# Mutating an antibody Fv against a FimD/PapC C-terminal domain

The binder covers a patch of strands and adjoining loops on a FimD/PapC C-terminal domain-containing protein from an unclassified Pseudomonas. Leucines and valines lie along the strands, among polar and charged side chains. All structures and outcomes below are model predictions, with no experimental test behind them.

Target sequence: MPRRGAVVKASFAASRSEKALLNVRLKDGKQPPFGTPITNEKGASAGVVGQAGQVLLSVGEGKVYQMKWGEKAEQSCRIELDVSKALLVDGYRVADAVCK

Starting antibody Fv: VH: QVQLVQSGGEVKKPGASVKVSCKASGYTFTDYSISWVRQAPGQGLEWMGWIDSSDGKTNYEQKFQGRVTMTTDTSTGTAYMELRSLTSDDTAVYYCARLDLEFYNGKPTITMGVWGQGTTVTVSS VL: DIQLTQSPDSLAVSLGERATINCKSSQSLFDKYLGKNRLAWYQQKPGQPPKLLIYWASVLASGVPDRFSGSGSGTDFTLTISSLQAEDVAVYYCQQADDLSFTFGGGTKVDIK

Structure prediction before any mutation:
Amino acid sequence: MPRRGAVVKASFAASRSEKALLNVRLKDGKQPPFGTPITNEKGASAGVVGQAGQVLLSVGEGKVYQMKWGEKAEQSCRIELDVSKALLVDGYRVADAVCK
Amino acid sequence: QVQLVQSGGEVKKPGASVKVSCKASGYTFTDYSISWVRQAPGQGLEWMGWIDSSDGKTNYEQKFQGRVTMTTDTSTGTAYMELRSLTSDDTAVYYCARLDLEFYNGKPTITMGVWGQGTTVTVSS
Amino acid sequence: DIQLTQSPDSLAVSLGERATINCKSSQSLFDKYLGKNRLAWYQQKPGQPPKLLIYWASVLASGVPDRFSGSGSGTDFTLTISSLQAEDVAVYYCQQADDLSFTFGGGTKVDIK
């Protein structure tokens, strides 16, 4: 097993300080659906839910990110994340997050 | 090779301050946070706090709030820990450690993977 | 604040025999979402800095011999050395990471009987 999430890390040429590596869960503790798109406050794509709720998130100045996997209200939620308070490790801002 | 090399041991009187250095090499200093841990003689490990090497933000353990200052010099790849108002209870070996990611089945966790050799600080009257 | 209590404080074990070290947490370290316990074990040999042995309670770090194993869940954890070797004389610490802070147990000293 590679020591670092090798697939995710091997694909980046840009500075990793602009990225957050999140373990995301829903309010009930379950993983968000694999492949769920994540958008920032401007509606732009910021990432996608990977395996086991792992998200590589492109971070900006805003704190709020939207996940949506259907048209019903219960098929969406929001993440509030201040990445400046997440631990910096191997170029990523690493944190756990709850999507509410 | 990834390495953390600390400054030499120091003898201080009560009320003084000490500043320990931790020189990093073999990796991109600004990609990692540095944690500081101390160990009094015959005692266990005590986490003191960490510093983000990219922007200098810190998180201190409550016990040390107000007495500790952690800084970095990104041009030399060096982290510093200064402890003020020393008492004999501050006699210890002080370690720096780099925070690392460990992955298992695609899930990361943070560990202290790389440690400096330790710096002995003795506070005696 | 999470507190970690290790037992025993010390033990002496004959070469080749089993050593068992316990760590108890004041709060559950099990993350139901991840399906893992947020507990690590470190080894500190005399005169050396600590070295990571085990993370997520049971996963061996790279280069760690398989005579080391970790078990337990929730609040009760065990580090086992199945056949003690001379180089295993050390103090062993459990450690948790939660809310951007770290806490170590008080340590368990392992000696050869």
């Amino acid at each position: 097993m590679p020591r670092r999430g090798a697939v995710v890390k091997a694909s980046f040429a840009a500075s990793r300080s602009e990225k957050a590596l999140l373990n995301v869960r829903l309010k009930d503790g379950k993983q968000p659906p694999f492949g769920t798109p994540i958008t920032n406050e401007k509606g732009a794509s910021a990432g996608v839910v990977g395996q086991a709720g792992q998200v590589l998130l492109s971070v900006g100045e805003g704190k709020v990110y939207q996940m949506k996997w259907g048209e019903k209200a219960e098929q969406s939620c929001r993440i509030e994340l201040d990445v400046s308070k997440a631990l910096l490790v191997d170029g990523y801002r690493v944190a756990d997050a709850v999507c509410k | 090779q990834v390495q953390l090399v600390q400054s030499g041991g120091e003898v201080k009187k009560p009320g003084a301050s000490v500043k320990v250095s931790c020189k990093a090499s073999g990796y991109t200093f600004t990609d990692y946070s540095i944690s500081w841990v101390r160990q009094a003689p015959g005692q266990g490990l005590e986490w003191m706090g960490w510093i983000d090497s990219s922007d200098g933000k810190t998180n201190y353990e409550q016990k040390f709030q107000g007495r500790v200052t952690m800084t970095t010099d990104t041009s030399t790849g060096t982290a510093y820990m200064e402890l003020r108002s020393l008492t004999s209870d501050d006699t210890a070996v002080y370690y720096c450690a780099r925070l690392d990611l460990e992955f298992y089945n695609g899930k990361p966790t943070i560990t202290m993977g790389v440690w400096g050799q330790g710096t002995t600080v003795t506070v005696s009257s | 604040d999470i507190q970690l209590t290790q037992s025993p404080d010390s033990l002496a074990v004959s070469l080749g025999e089993r050593a068992t070290i316990n760590c108890k947490s004041s709060q559950s370290l099990f993350d139901k979402y991840l399906g893992k316990n947020r507990l690590a074990w470190y080894q500190q040999k005399p005169g050396q800095p600590p070295k990571l042995l085990i993370y997520w309670a049971s996963v061996l770090a790279s280069g760690v011999p398989d005579r080391f194993s970790g078990s337990g869940s929730g609040t009760d954890f065990t580090l086992t050395i199945s056949s003690l070797q001379a180089e295993d004389v050390a103090v062993y610490y459990c450690q948790q990471a939660d809310d951007l802070s770290f806490t170590f147990g008080g340590g368990t000293k392992v000696d050869i009987k």

Residues are numbered sequentially along each chain, not by an antibody numbering scheme.

## 1. Heavy-chain Y32->P

Heavy-chain Y32->P, in CDR-H1, is predicted to impair binding severely. The tyrosine packs against target V89 and D90 and hydrogen-bonds to D90, whereas the proline variant has no reliable pose. Proline lacks the aromatic ring and hydroxyl, and may also distort a loop whose backbone pairs with the target's.

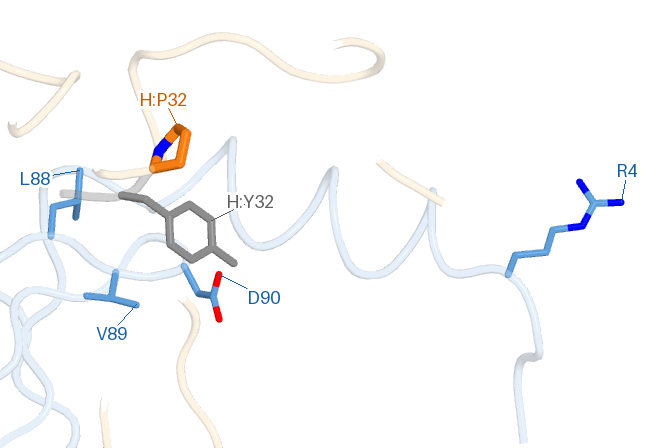
Heavy-chain Y32->P beside target L88, V89 and D90, with the old side chain gray, the new one orange and target residues blue. Here and below, any dashes link polar atoms that lie close in one sampled model; only those that persist from model to model count as bonds in the text.

## 2. Heavy-chain Y32->I

With heavy-chain Y32->I, computed binding goes down sharply. Again the model cannot place the binder with confidence. Isoleucine is hydrophobic but cannot hydrogen-bond to target D90 through its side chain, which suggests that hydrophobicity alone is insufficient here.

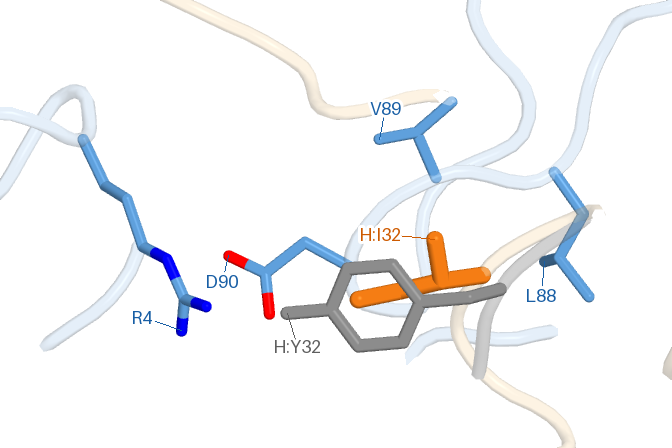
Heavy-chain Y32->I, laid onto the earlier design's pose, with target L88, V89 and D90.

## 3. Heavy-chain D55->S

The CDR-H2 mutation heavy-chain D55->S scores far below the starting design. The aspartate forms a salt bridge with target R93, and the variant yields no dependable complex. Serine is shorter and uncharged, so losing the charge pair is the likely cause.

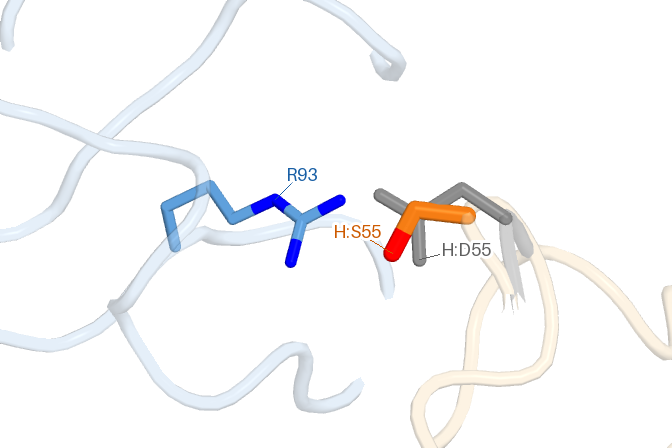
Heavy-chain D55->S next to target R93.

## 4. Heavy-chain F103->I / light-chain L34->E

Heavy-chain F103->I / light-chain L34->E is predicted to bind much more weakly. In the starting design, heavy-chain F103 in CDR-H3 rests on target R4, G5 and L21, and light-chain L34 in CDR-L1 on target N23. The variant's pose is uncertain. Either the lost ring or the new charge could be responsible.

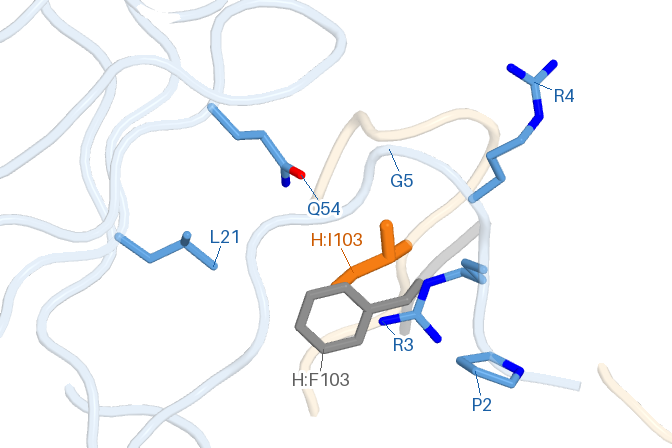
Heavy-chain F103->I with target R4, G5 and L21.

## 5. Heavy-chain L101->P

Computed binding drops steeply with heavy-chain L101->P in CDR-H3. The leucine lies against target V89 and V94, a natural match of aliphatic side chains. No trustworthy pose emerges with proline, which plausibly shortens that reach and constrains the loop.

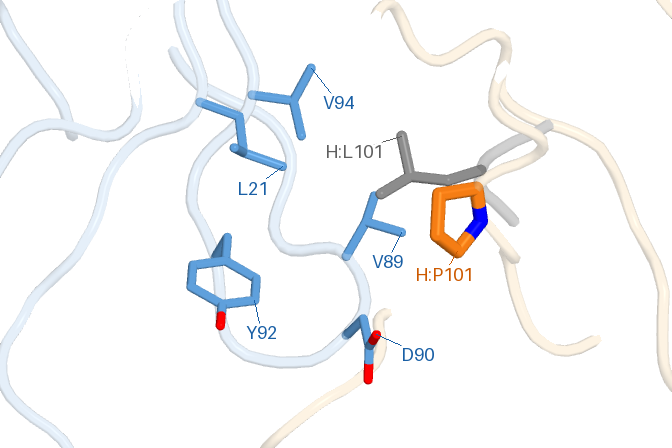
Heavy-chain L101->P near target L21, V89 and V94.

## 6. Heavy-chain K107->I / light-chain A97->R

Heavy-chain K107->I / light-chain A97->R scores above the starting design, and both mutations are carried forward. In CDR-H3, the lysine packs on target A52, while the isoleucine only grazes target N23 and R25. In CDR-L3, the alanine has no consistent contact and the arginine just brushes target L87.

Elsewhere, light-chain Y33 gains a backbone hydrogen bond to target R25 and packing against K27 and V98. The benefit may therefore be indirect, and neither mutation can be credited alone.

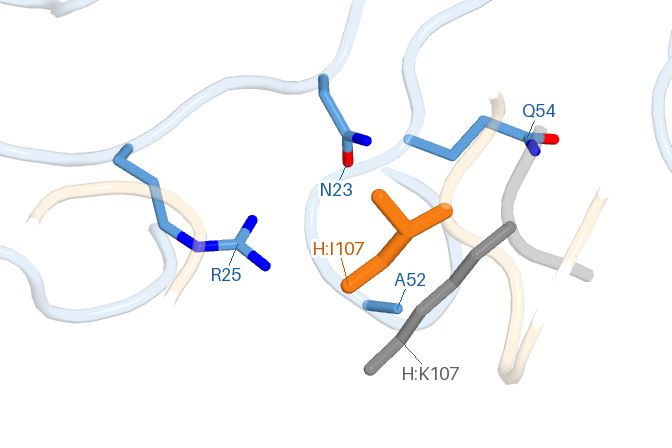
Heavy-chain K107->I with target N23, R25 and A52.

## 7. Heavy-chain K57->R

Heavy-chain K57->R, in CDR-H2, scores level with the best design so far and is not kept. The lysine hardly reaches target S84. The arginine packs against it and hydrogen-bonds to the backbone of target V83, but also brings positive charge close to target R93. These effects may cancel.

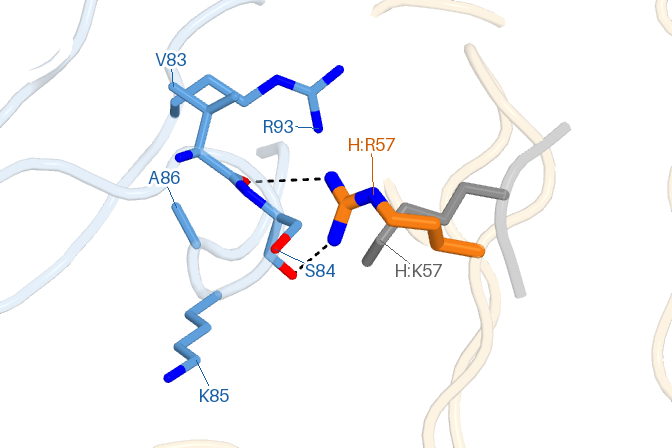
Heavy-chain K57->R with target V83, S84 and R93.

## 8. Heavy-chain P108->G

Computed binding is about the same after heavy-chain P108->G in CDR-H3, so proline stays. The proline packs on target L21 and N23, whereas glycine makes a backbone hydrogen bond to target Q54, and heavy-chain G106 loses its own.

Heavy-chain L101 moves from target V94 to L21, heavy-chain F103 leaves L21, and heavy-chain I107 picks up target Q51 and A52. The more flexible loop appears to trade contacts without net gain.

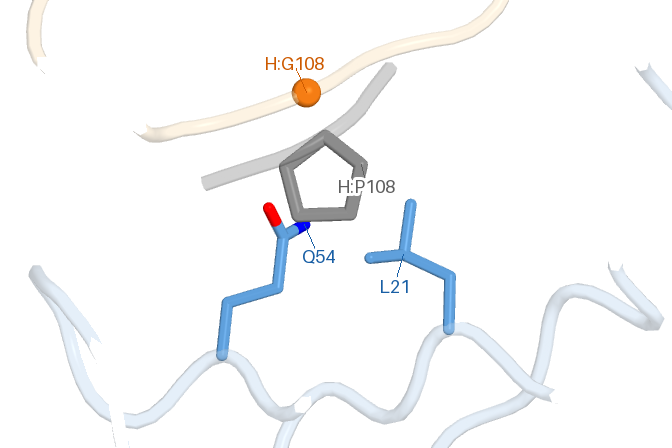
Heavy-chain P108->G with target L21 and Q54, the old binder laid onto the new pose.

## 9. Heavy-chain F103->W

Heavy-chain F103->W is predicted to leave binding essentially unchanged and is set aside. Both rings pack on target L21. Heavy-chain L101 exchanges target V94 for Y92 and heavy-chain I107 gains target A52, while the heavy-chain G106 bond to target Q54 and the light-chain Y33 contact with target K27 disappear. The larger ring seems merely tolerated.

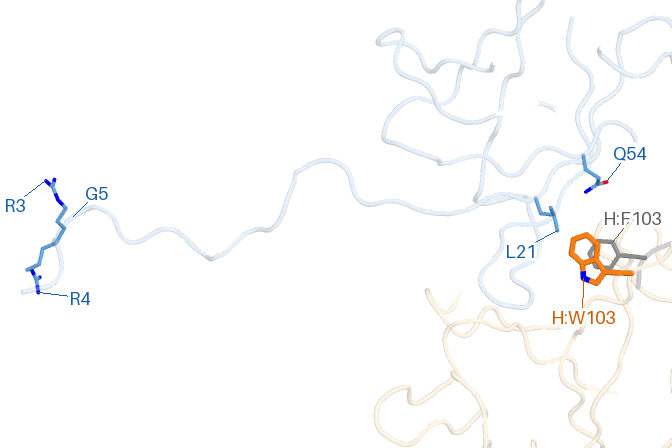
Heavy-chain F103->W near target R4, L21 and Q54.

## 10. Heavy-chain L101->W / light-chain L100->W

The pair heavy-chain L101->W / light-chain L100->W is predicted to impair binding greatly. The heavy-chain leucine covers target V89 and V94, and the light-chain leucine, in CDR-L3, covers target K85 and L87. The variant has no credible pose. Tryptophan may be too bulky at either site or both.

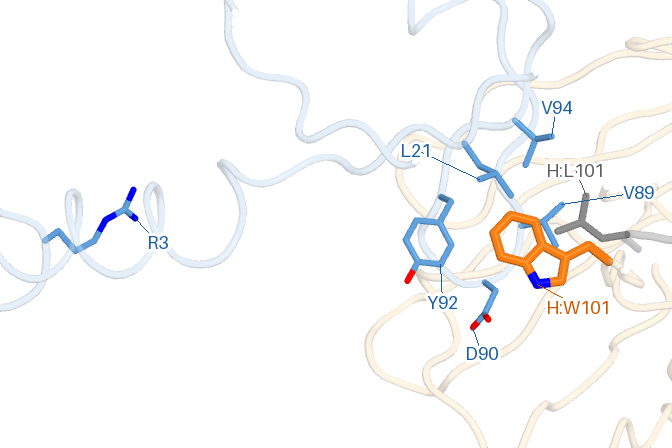
Heavy-chain L101->W with target V89, Y92 and V94.

## 11. Heavy-chain L99->R

Heavy-chain L99->R, at the base of CDR-H3, sends computed binding far down. The leucine packs on target L87, as do heavy-chain W50 and I110. The model finds no firm placement with arginine, probably because a long, charged side chain fits poorly in this hydrophobic cluster.

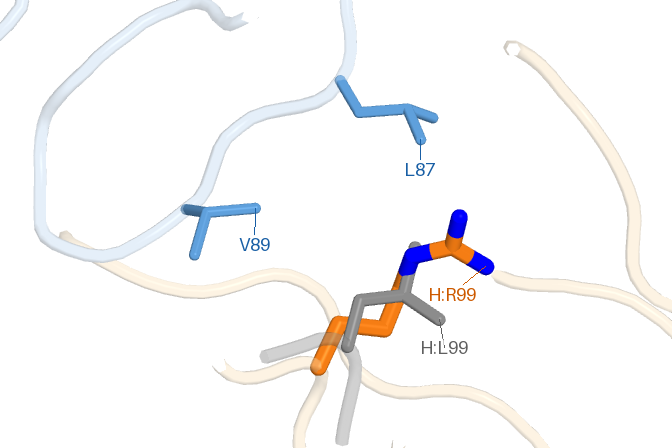
Heavy-chain L99->R beside target L87 and V89.

## 12. Heavy-chain L101->R / F103->I

Heavy-chain L101->R / F103->I scores far below the best design so far. The arginine keeps the leucine's contact with target V89, reaches L21 and forms a salt bridge with D90, but gives up V94. The isoleucine has no steady contact where phenylalanine met target L21.

Heavy-chain P108 also loses target L21, and heavy-chain G106 its bond to target Q54. The new salt bridge apparently cannot offset these losses, though the two mutations' effects cannot be separated.

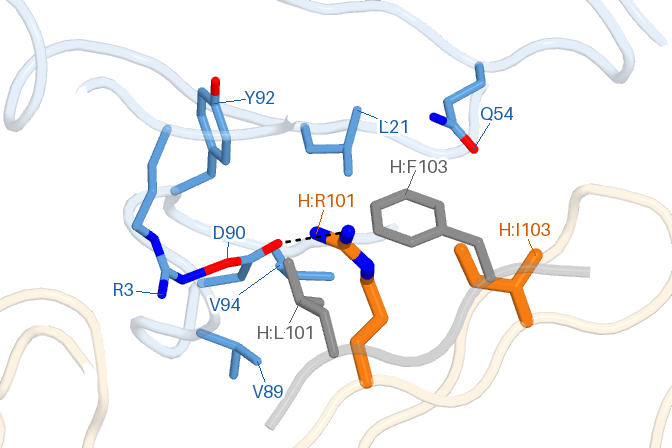
Heavy-chain L101->R / F103->I with target L21, V89, D90 and V94.

## 13. Heavy-chain D100->T

With heavy-chain D100->T in CDR-H3, the design is predicted to bind much more tightly and becomes the best design so far. Aspartate and threonine both make only glancing contact with target V89, and light-chain L34 shifts from target N23 to R25. These contacts do not explain so large a gain. Removing a charge beside a hydrophobic surface may help, or threonine may better support the loop's shape.

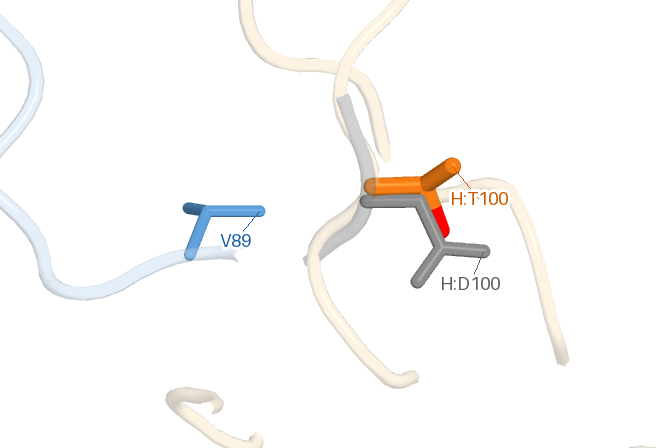
Heavy-chain D100->T near target V89.

## 14. Heavy-chain Y32->L

Heavy-chain Y32->L is predicted to bind more weakly than the best design so far. The leucine skims target L88, forfeiting the tyrosine's packing on V89 and D90 and its hydrogen bond. Heavy-chain R98 now pairs with target D90, heavy-chain L99 meets target V89, and light-chain L34 regains target N23.

However, heavy-chain S33 loses its backbone pairing with target L88, heavy-chain G106 its bond to target Q54, and heavy-chain I107 its packing on target N23. As with proline and isoleucine, the missing ring and hydroxyl are the likely problem.

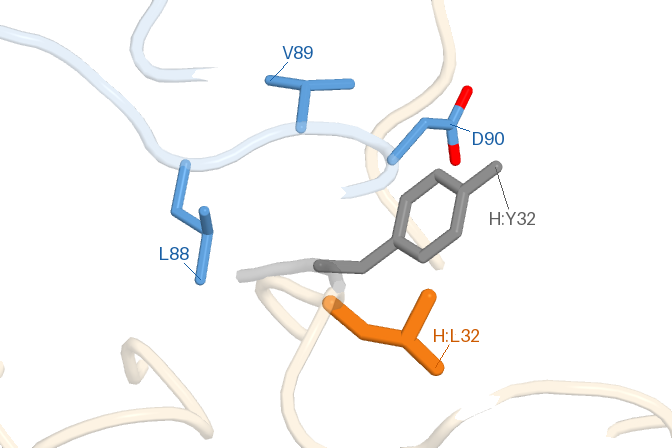
Heavy-chain Y32->L with target L88, V89 and D90.

## 15. Heavy-chain N105->W

Computed binding holds steady with heavy-chain N105->W, which is not adopted. Either residue scarcely contacts target A52. This part of CDR-H3 seems too peripheral for extra bulk to matter.

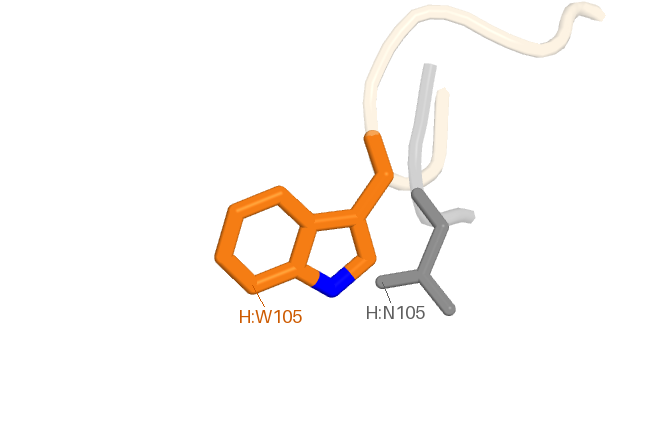
Heavy-chain N105->W, with no target residue close enough to be drawn.

## 16. Heavy-chain D52->M / light-chain L100->V

Heavy-chain D52->M / light-chain L100->V scores below the best design so far. In CDR-H2, the aspartate packs on target L88 and forms a salt bridge with R93, while methionine touches L87, L88 and R93 without the charge pair. The shorter light-chain valine retains target K85 but loses L87.

Heavy-chain S54 loses its hydrogen bond to target R93, and like charges approach: heavy-chain K57 to target R93, and heavy-chain D55 to target E18. Light-chain D99 gains target K85, while light-chain L34 leaves target R25. Disruption around the target arginine is a plausible cause, but either mutation may contribute.

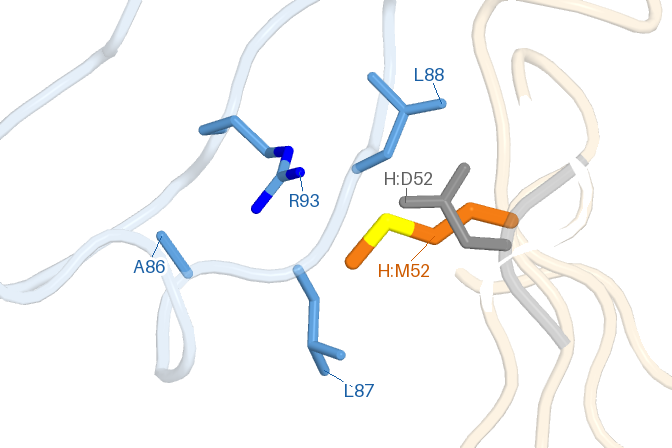
Heavy-chain D52->M with target L87, L88 and R93.

## 17. Heavy-chain P108->F

Heavy-chain P108->F is predicted to improve binding and is retained. Proline at this stage packs only on target L21. Phenylalanine spans target L21, L22, N23 and V94 and adds a backbone hydrogen bond to N23, a contact that passes from heavy-chain I107 to light-chain L34 as well. Since glycine brought no gain, the benefit probably depends on the ring covering this strand surface, beyond simply removing proline.

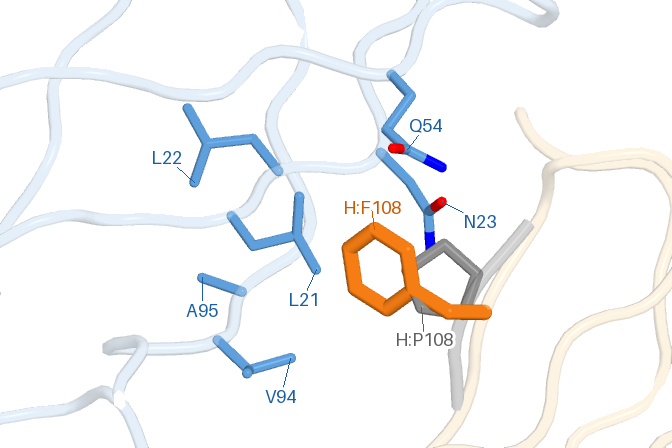
Heavy-chain P108->F with target L21, L22, N23 and V94.

## The resulting design

The best design overall comes from step 17 and carries heavy-chain D100->T / K107->I / P108->F and light-chain A97->R. It scores far above the start, and its interface is modelled with confidence.

Final sequence: VH: QVQLVQSGGEVKKPGASVKVSCKASGYTFTDYSISWVRQAPGQGLEWMGWIDSSDGKTNYEQKFQGRVTMTTDTSTGTAYMELRSLTSDDTAVYYCARLTLEFYNGIFTITMGVWGQGTTVTVSS VL: DIQLTQSPDSLAVSLGERATINCKSSQSLFDKYLGKNRLAWYQQKPGQPPKLLIYWASVLASGVPDRFSGSGSGTDFTLTISSLQAEDVAVYYCQQRDDLSFTFGGGTKVDIK

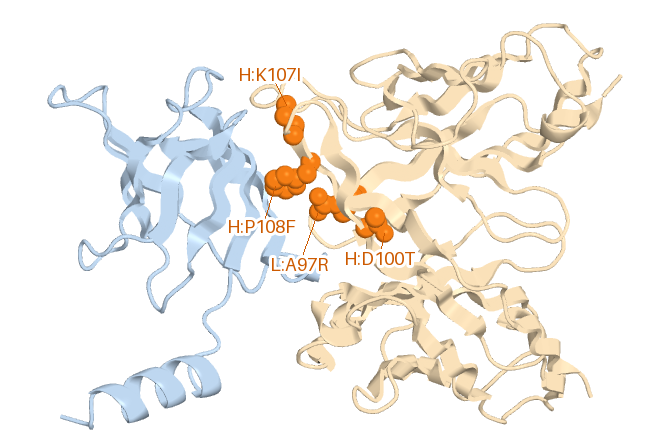
The final complex, with the target pale blue, the binder pale orange and side chains that differ from the start as orange spheres.

## What this target wants from a binder

The predictions favor a hydrophobic center over target L87, V89 and V94, supplied by heavy-chain W50, L99, L101 and I110 and light-chain L100. An aromatic ring at heavy-chain 108 extends this cover to target L21 through N23. Nearby, heavy-chain 100 does much better with threonine than aspartate.

Around that center, they favor specific polar partners. Target D90 is best served by tyrosine at heavy-chain 32, flanked by the backbone hydrogen bonds of heavy-chain D31 and S33. Target R93 calls for the acidic heavy-chain D52 and D55, supported by S54. On the light-chain side, Y33 and L34 cover target R25 and R38 pairs with target D96. Heavy-chain I107 and light-chain R97 are supported only as a pair.

The predictions argue against replacing heavy-chain Y32 with proline or aliphatic residues, removing negative charge beside target R93, or placing arginine at heavy-chain 99 or proline at heavy-chain 101. Tryptophan and arginine at the latter position also fare badly, though only in combinations. Larger side chains at heavy-chain 57, 103 and 105 bring no computed gain.